Minibinder variants against the bactofilin CcmA

The binder covers an exposed strand edge and the adjoining hydrophobic surface of CcmA, a bactofilin family protein from Cyclobacteriaceae.

Target sequence: MWTSEKKSNPALDGPSSTSFFAPGFRMIGDIDSSNDIRIEGIIQGNLTTTKRVIVGKTGQIIGNVKANHVSILGEVVGEVVATDITVIGDTGVVHGSVITNKIKIETGAEVEACIKKYHEKKELNAAEKESSTRKTEKISEKSLQPQLIKESFEN

Starting 88-residue minibinder: MVLFESDEGYRIEAERVGDRVSISVFVNGEEILRWRILRDFLNESDNREIVVRGLIIIGYDNASPRTVRLMEENEDRMVRLLRAVLNQ

In silico complex, binder last:
Amino acid sequence: MWTSEKKSNPALDGPSSTSFFAPGFRMIGDIDSSNDIRIEGIIQGNLTTTKRVIVGKTGQIIGNVKANHVSILGEVVGEVVATDITVIGDTGVVHGSVITNKIKIETGAEVEACIKKYHEKKELNAAEKESSTRKTEKISEKSLQPQLIKESFEN
Amino acid sequence: MVLFESDEGYRIEAERVGDRVSISVFVNGEEILRWRILRDFLNESDNREIVVRGLIIIGYDNASPRTVRLMEENEDRMVRLLRAVLNQ
């Protein structure tokens, strides 16, 4: 029996630093966070974090998502960029594009998207961006290296 | 401008940056979230209320129940302060 406290559900988000957006609300704008983000409402705009984004069953994002790990049980219309993994659950709906290092698509997911490999050194990978993967500015300079070449040869 | 602050280290600040309002949420001095919203969207009072409700919802997972209750009790004040940021 799960607890009846509205937030004590097993999906209590574990980490206390998760930003949660309740069902039924529509939000417009760009959201940047250094923490996990859980979306159960509707977001129109861009969502960026260095950690996880979880789009719940009632959640909808119209715009772009960038995170380390993106889990989709709701709907995303736009571009998903995950520096590590994208998981599209059995109720997930994705329209647009997914740029990710790894992807898991569960049976039942609806995916109408171009799927591409995320390449951190691809210079164009969010430019200065998320340094978060490392202390700070290592990525920009490092991505100049032919690190990516190894990927195509390893297959 | 401080939209809300509790004695438990939870603080919400907003400032106008060009055509946007940037809203930052701090926990114990650390910015955990930044929300940038077009000023034109915030010119409507209903939209300011939507944004403040979003901020209260963000507090549910990032602040104590007591701090969230204080935000809910001060919802109207936060809406008025958000309007003030627009007019600086």
């Amino acid at each position: 029996m799960w607890t009846s406290e509205k937030k004590s559900n097993p999906a209590l988000d574990g980490p206390s630093s998760t930003s949660f957006f309740a069902p039924g609300f529509r939000m417009i704008g760009d959201i940047d966070s250094s923490n996990d983000i859980r979306i159960e409402g509707i977001i129109q705009g861009n969502l960026t974090t260095t950690k996880r984004v979880i789009v719940g069953k009632t959640g909808q994002i119209i715009g772009n998502v960038k995170a380390n790990h993106v889990s989709i049980l709701g709907e995303v219309v736009g571009e998903v960029v995950a520096t590590d993994i994208t998981v599209i659950g059995d109720t997930g709906v994705v329209h647009g594009s997914v740029i990710t290092n790894k992807i898991k698509i569960e049976t039942g997911a609806e995916v109408e998207a171009c799927i591409k490999k995320y390449h951190e050194k691809k210079e164009l990978n969010a430019a200065e961006k998320e340094s978060s993967t490392r202390k700070t500015e290592k990525i920009s300079e490092k991505s100049l290296q032919p690190q990516l070449i190894k990927e195509s040869f390893e297959n | 401008m401080v939209l809300f602050e509790s004695d438990e280290g939870y603080r919400i600040e907003a400032e106008r940056v060009g055509d946007r309002v940037s809203i930052s949420v701090f926990v114990n001095g650390e910015e955990i979230l930044r929300w940038r919203i077009l000023r034109d969207f915030l010119n409507e009072s209903d939209n300011r209320e939507i944004v403040v409700r979003g901020l209260i919802i963000i507090g549910y997972d990032n602040a104590s129940p007591r701090t969230v209750r204080l935000m809910e009790e001060n919802e109207d004040r936060m809406v008025r302060l958000l309007r003030a940021v627009l007019n600086q």

At the start, binder strand 4 pairs with the target backbone at Asp30, Asp32 and Ser34, while binder helix 1 rests on target Ile28 and helix 2 on target Phe20. All structures and outcomes here come from computational prediction, and none is measured.

1. Carrying Arg34Tyr and Tyr60Thr, the binder is predicted to be greatly impaired in binding relative to the start. Binder Arg34, on strand 4, shares a backbone hydrogen bond with target Asp32, while Tyr60, on helix 2, has no stable contact. The variant cannot be placed reliably on the target, and the loss cannot be assigned to either mutation.

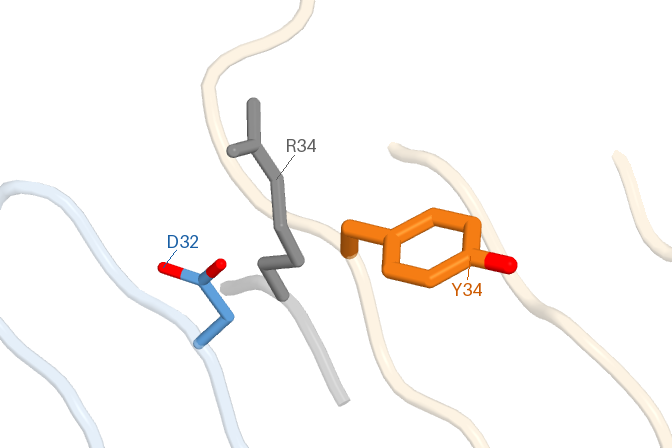
Arg34Tyr beside target Asp32, with the old side chain gray, the new one orange and the target blue. These views use one predicted model apiece and draw its polar contacts as dashes; the description keeps to bonds found in a majority of the models.

2. Applied to the starting binder, Ile58Val is predicted to be detrimental to binding. Ile58, on helix 2, only grazes target Ser19, Phe20 and Phe21. Valine is one carbon smaller and may fall short of this aromatic patch, though the variant's placement is too uncertain to confirm that.

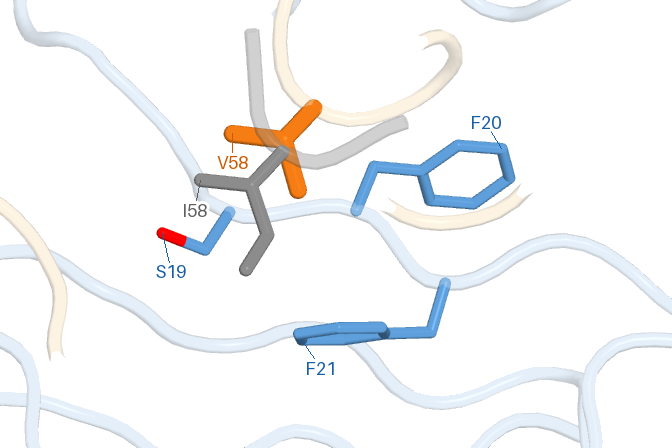
Ile58Val with target Ser19, Phe20 and Phe21.

3. Computationally, the binder carrying Arg20Lys and Arg53Pro binds comparably to the start, which stays the best design so far. On strand 3, lysine keeps the positive charge and the salt bridge to target Asp30. Binder position 53, on helix 2, makes no lasting target contact as either residue.

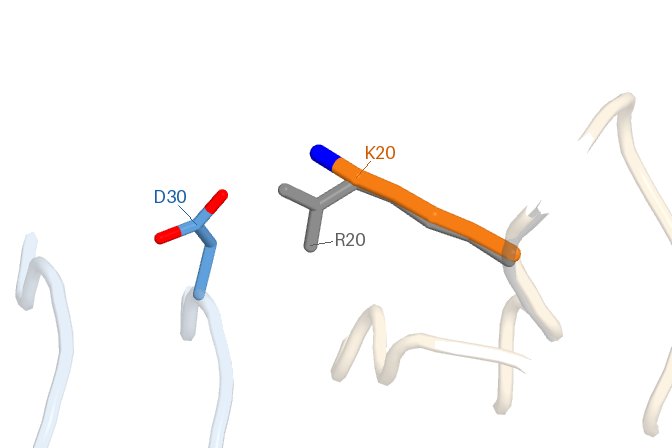
Arg20Lys beside target Asp30.

4. Introduced into the starting binder, Arg34Leu gives a predicted affinity that is compromised. No dependable bound arrangement emerges. Leucine could in principle make the same backbone bond to target Asp32, so that contact does not explain the loss. A positive side chain may suit this acidic stretch, which would also fit the tyrosine result in design 1.

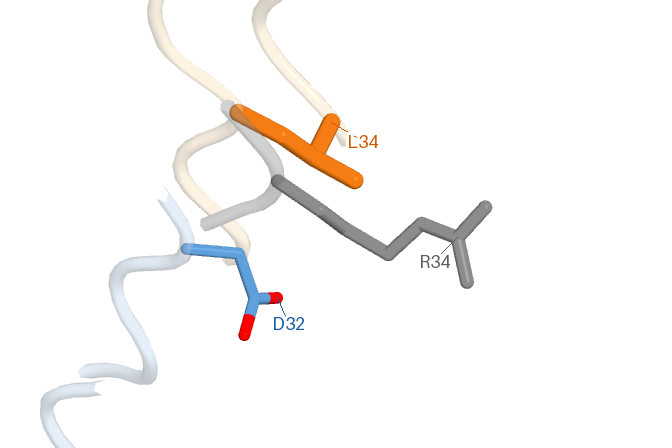
Arg34Leu beside target Asp32.

5. Against the start, the combination of Arg36Phe, Arg53Leu and Ile58Phe likely loses on predicted binding. Arg36, on strand 4, lies against target Asp30, bonds to its backbone and forms a salt bridge with target Asp32. Phenylalanine cannot supply that charge, but both helix 2 mutations may matter too, and the new contacts are unresolved.

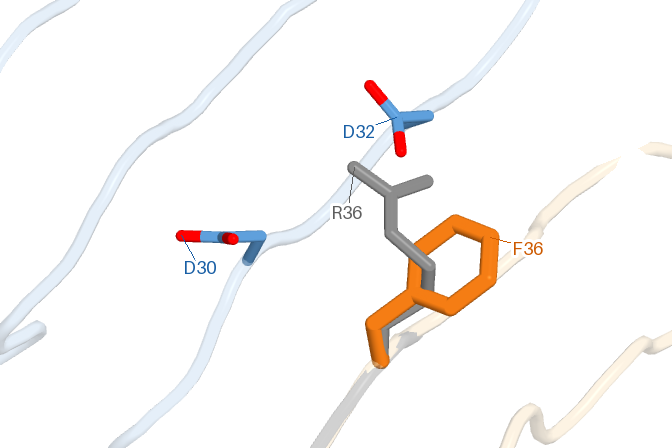
Arg36Phe with target Asp30 and Asp32.

6. Carrying Arg36Lys, Arg53Asn and Asp61Phe, the binder is impaired in modelled binding relative to the start. Lysine retains the charge at binder position 36 but lacks arginine's broad hydrogen-bonding group. On helix 2, a bulky ring replaces Asp61, which rests against target Phe20. Without a trustworthy model of the complex, the cause stays open.

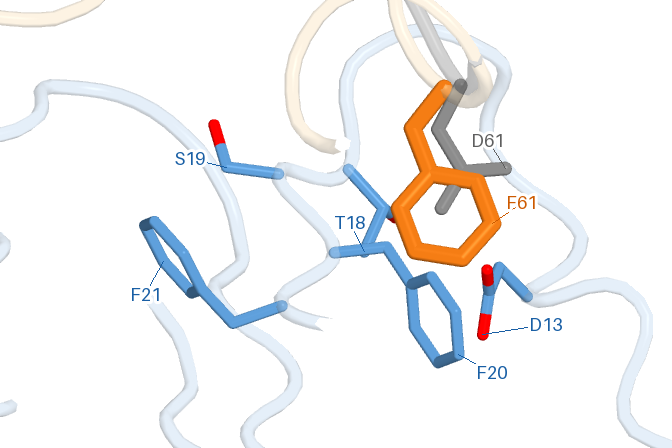
Asp61Phe with target Thr18, Ser19, Phe20 and Phe21.

7. Applied together, Arg36Ala and Ile37Arg are predicted to be detrimental to binding compared with the start. Alanine removes the side chain that pairs with target Asp32, and arginine puts a charge where binder Ile37 brushes the nonpolar target Ile28. Either could unsettle strand 4, although the variant's position on the target is uncertain.

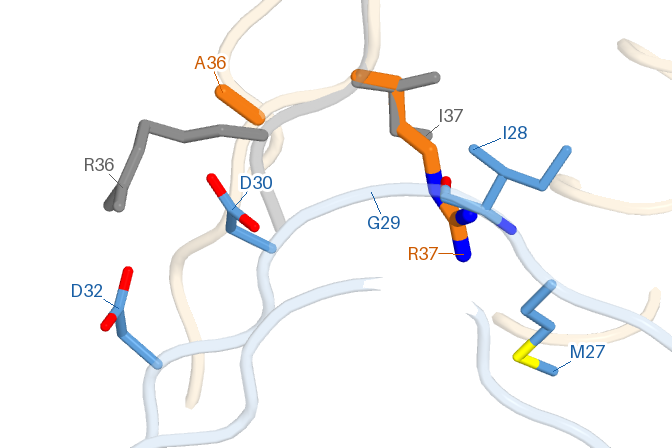
Arg36Ala and Ile37Arg with target Met27, Ile28, Asp30 and Asp32.

8. Computationally, the binder carrying Gly54Asn and Leu86Val binds far more favorably than the start and becomes the best design so far. Where Gly54 on helix 2 has no stable contact, asparagine hydrogen-bonds to the backbone of target Phe20 and Ala22 and nestles against Phe21 and Phe25. Binder Leu33 and Ile37 gain contact with target Phe21 and Met27, respectively, and binder Leu38 extends the strand pairing to target Ile28, while binder Asp61 loses its packing against target Phe20. Position 86, on helix 3, stays off the interface, so Asn54 is the likelier cause, though it is not tested alone.

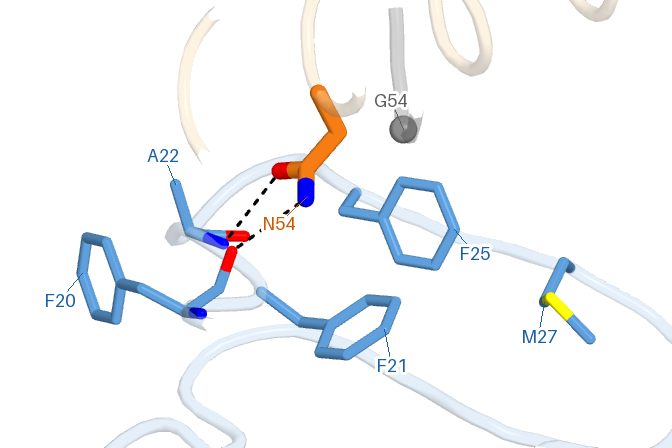
Gly54Asn with target Phe20, Phe21, Ala22 and Phe25.

9. Introduced into design 8, Leu33Phe gives a predicted affinity that is severely compromised. Leu33, on strand 4, sits against target Ser19 and Phe21, whereas phenylalanine meets target Ile31 and Ser33, and the binder shifts. Binder Trp35 loses target Phe25, Asn54 its bond to target Ala22, and Ile57 its contact with target Phe20. The ring is probably too large for leucine's place.

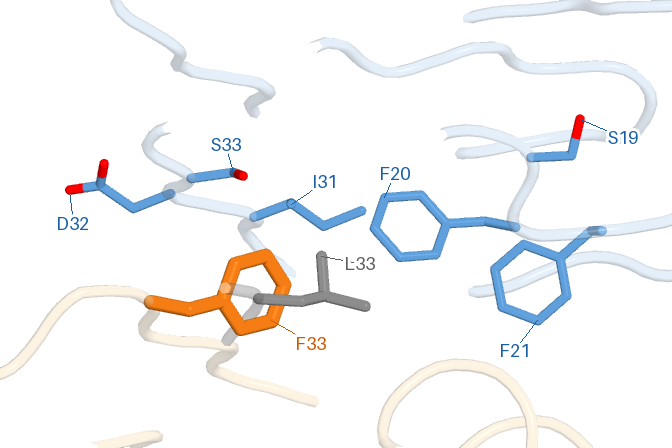
Leu33Phe with target Ser19, Phe21, Ile31 and Ser33.

10. Ile57Val seems to diminish predicted affinity sharply relative to design 8. Ile57, on helix 2, lies against target Phe20 and Ala22, but valine holds neither, and binder Asn54 loses its bond to the Phe20 backbone. Isoleucine's extra carbon apparently provides reach that also steadies the neighboring hydrogen bond.

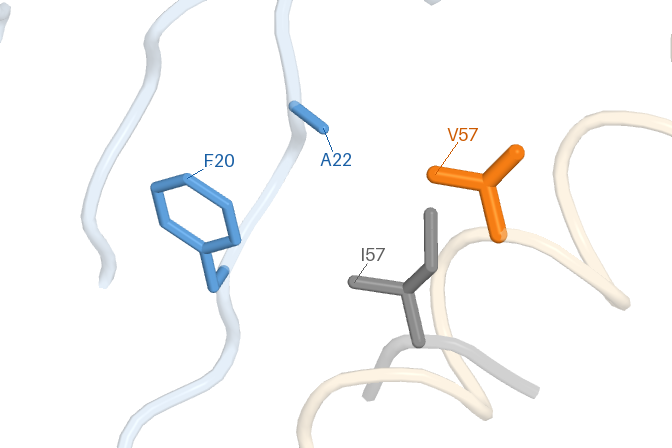
Ile57Val with target Phe20 and Ala22.

11. Against design 8, the pair Ile57Met and Asp61Gly likely loses heavily on computed binding. Methionine keeps contact with target Phe20 but not Ala22. Asp61's backbone hydrogen bond to target Ser17 fades to a glancing contact with glycine, which may also loosen helix 2. The two effects cannot be separated.

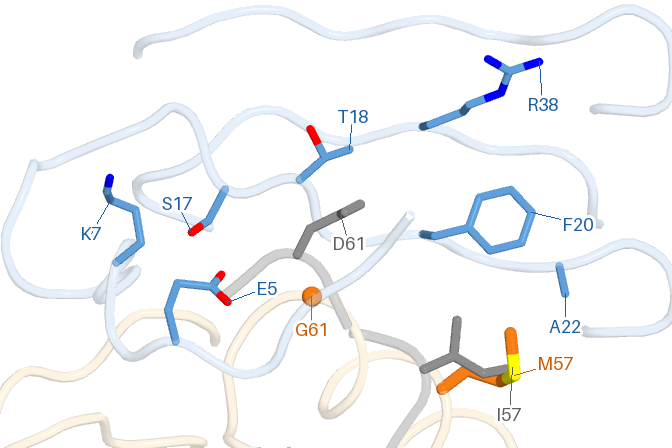
Ile57Met and Asp61Gly with target Ser17, Thr18, Phe20 and Ala22.

12. Carrying Leu33Pro, Asn62Gln and Ala63Gly, the binder is impaired in predicted binding relative to design 8. Proline, generally a poor strand residue, gives up leucine's close fit against target Ser19 and Phe21. On helix 2, glutamine loses the bond from Asn62 to the backbone of target Thr18. Loop position 63 stays out of contact, so the other two mutations are the more plausible causes.

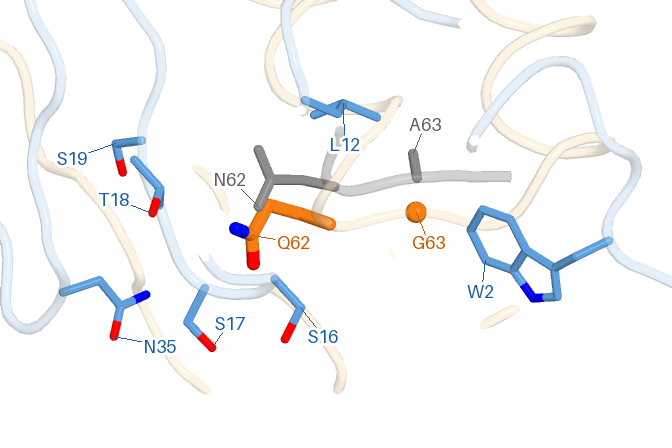
Asn62Gln and Ala63Gly with target Ser16, Ser17, Thr18 and Ser19.

13. Applied to design 8, Asp61His is predicted to be about neutral for binding and is not kept. Histidine trades the hydrogen bond to target Ser17 for packing against target Phe20, while binder Asn62 picks up a bond to Ser17. The gains and the loss appear to cancel.

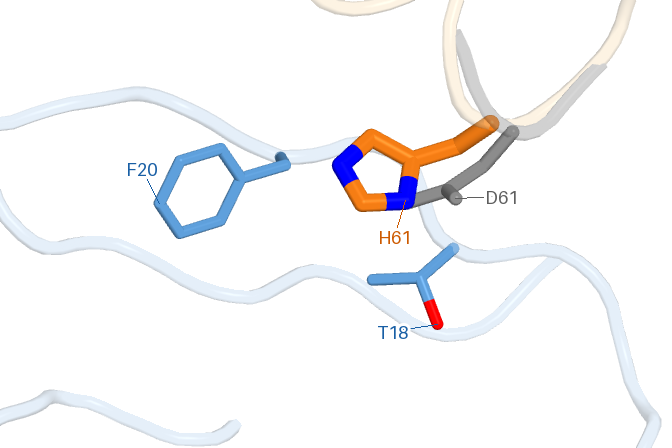
Asp61His with target Thr18 and Phe20.

14. Computationally, the binder carrying Glu8Leu, Ile32Phe and Ile50Ser binds favorably compared with design 8, and all three mutations carry forward. Loop position 8 has no stable contact, and Phe32 on strand 4 keeps isoleucine's backbone bonds to target Ser33 and Ser34. On helix 2, Ser50 largely releases target Phe25, which binder Val51 now covers. Binder Ile58 gains target Ser19, while Ile57 loses target Ala22. The helix may be better seated, but no single mutation can be credited.

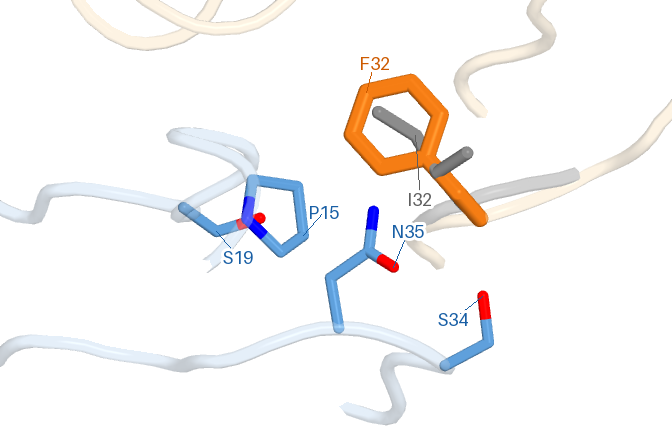
Ile32Phe with target Pro15, Ser19, Ser34 and Asn35.

15. Introduced into design 14, Trp35Leu gives a predicted affinity that is improved, making this the best design so far. Trp35, on strand 4, contacts target Phe21, Phe25, Met27 and Ile31, and leucine retains Phe21 and Ile31. The contacts alone do not explain the gain, but a smaller hydrophobic side chain may fit with less crowding.

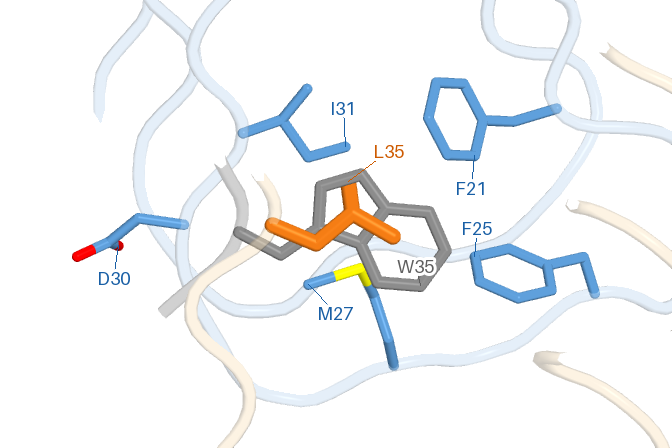
Trp35Leu with target Phe21, Phe25, Met27 and Ile31.

16. Arg20Asn, Ile37Tyr and Ile58His together seem to diminish predicted affinity greatly relative to design 15. Tyr37 still meets target Met27, and His58 keeps target Ser19 and Phe21 while adding a bond to the Phe20 backbone. However, the binder shifts, and its salt bridges from positions 20 and 36 to target Asp30 and Asp32 disappear. Binder Leu33 leaves target Ser19, and Leu35 replaces binder Phe41 against target Met27. The new rings may be forcing a poorer overall fit.

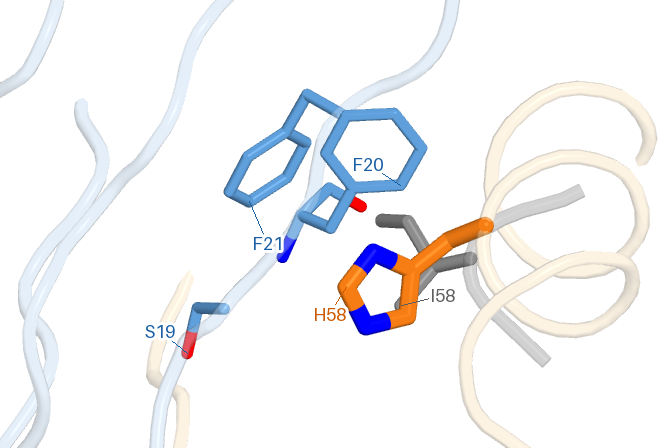
Ile58His with target Ser19, Phe20 and Phe21.

17. Against design 15, the pair Arg20Asn and Asp61Trp likely ties on predicted binding and is not kept. Both salt bridges disappear again, while tryptophan settles against target Thr18 and Phe20, which Asp61 only skims. Either the new packing compensates or the bridges contribute little. This suggests that Arg20Asn alone may not account for the large loss in design 16.

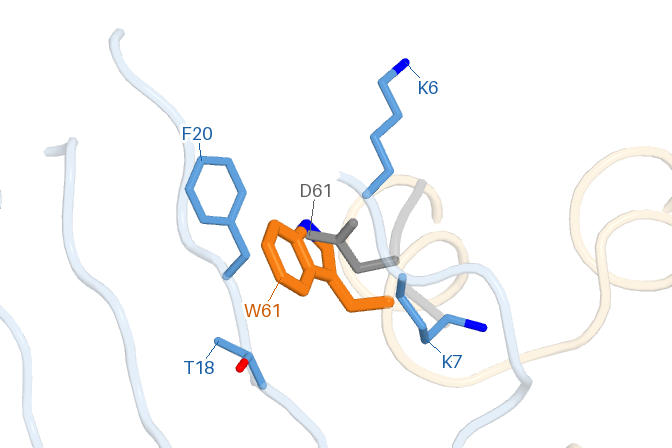
Asp61Trp with target Lys6, Lys7, Thr18 and Phe20.

18. Carrying Phe32Gln, Ser50Asn and Asp61Gln, the binder is essentially unchanged in predicted binding relative to design 15. Gln32 preserves the strand pairing and adds a hydrogen bond to target Asn35. Unlike the loosely contacting serine, Asn50 bonds to the backbone of target Gly24 and Arg26 and lies against Phe25. Gln61 remains peripheral. The added polar contacts bring no net gain, perhaps because they only replace bonds to water.

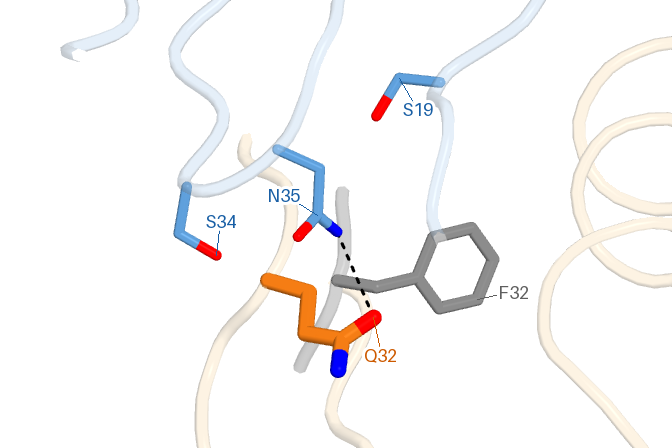
Phe32Gln with target Ser19, Ser34 and Asn35.

Design 15 is the best overall and is predicted to bind far better than the start, with a confidently modelled interface. It carries Glu8Leu, Ile32Phe, Trp35Leu, Ile50Ser, Gly54Asn and Leu86Val.

Final sequence: MVLFESDLGYRIEAERVGDRVSISVFVNGEEFLRLRILRDFLNESDNRESVVRNLIIIGYDNASPRTVRLMEENEDRMVRLLRAVVNQ

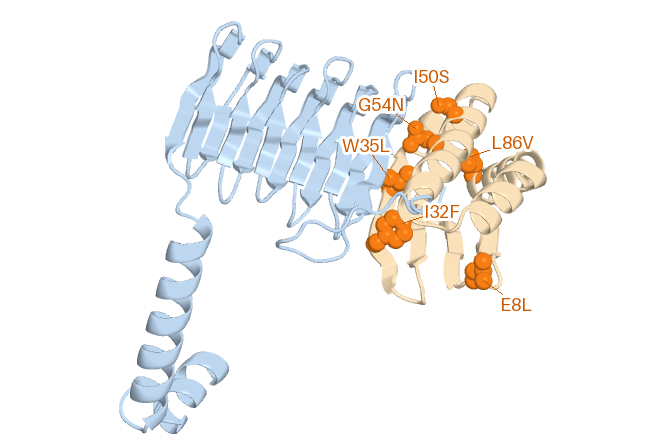
The final complex, with the target pale blue, the binder pale orange and the side chains that differ from the start as orange spheres.

The predictions favor a binder whose strand 4 pairs, through the backbone of positions 32, 34, 36 and 38, with the target edge from Ser34 to Ile28. They favor medium-sized aliphatic side chains facing target Phe21, with leucine preferred to phenylalanine at binder position 33 and to tryptophan at 35. Arginine is favored at 34 and probably at 36, although the latter is only changed alongside other positions and its salt bridge can be lost without net cost.

On binder helix 2, the favored arrangement has Asn54 bonding to the backbone of target Phe20 and Ala22, with binder Val51, Ile57 and Ile58 covering target Phe25, Phe20 and Phe21, respectively, and Asn62 bonding to target Ser17 and Thr18. Binder positions 20, 32, 50 and 61 appear more tolerant. The predictions argue against shortening Ile57 or Ile58 to valine, against a bulky ring or probably proline at 33, and against assuming that extra hydrogen bonds at the rim will strengthen binding.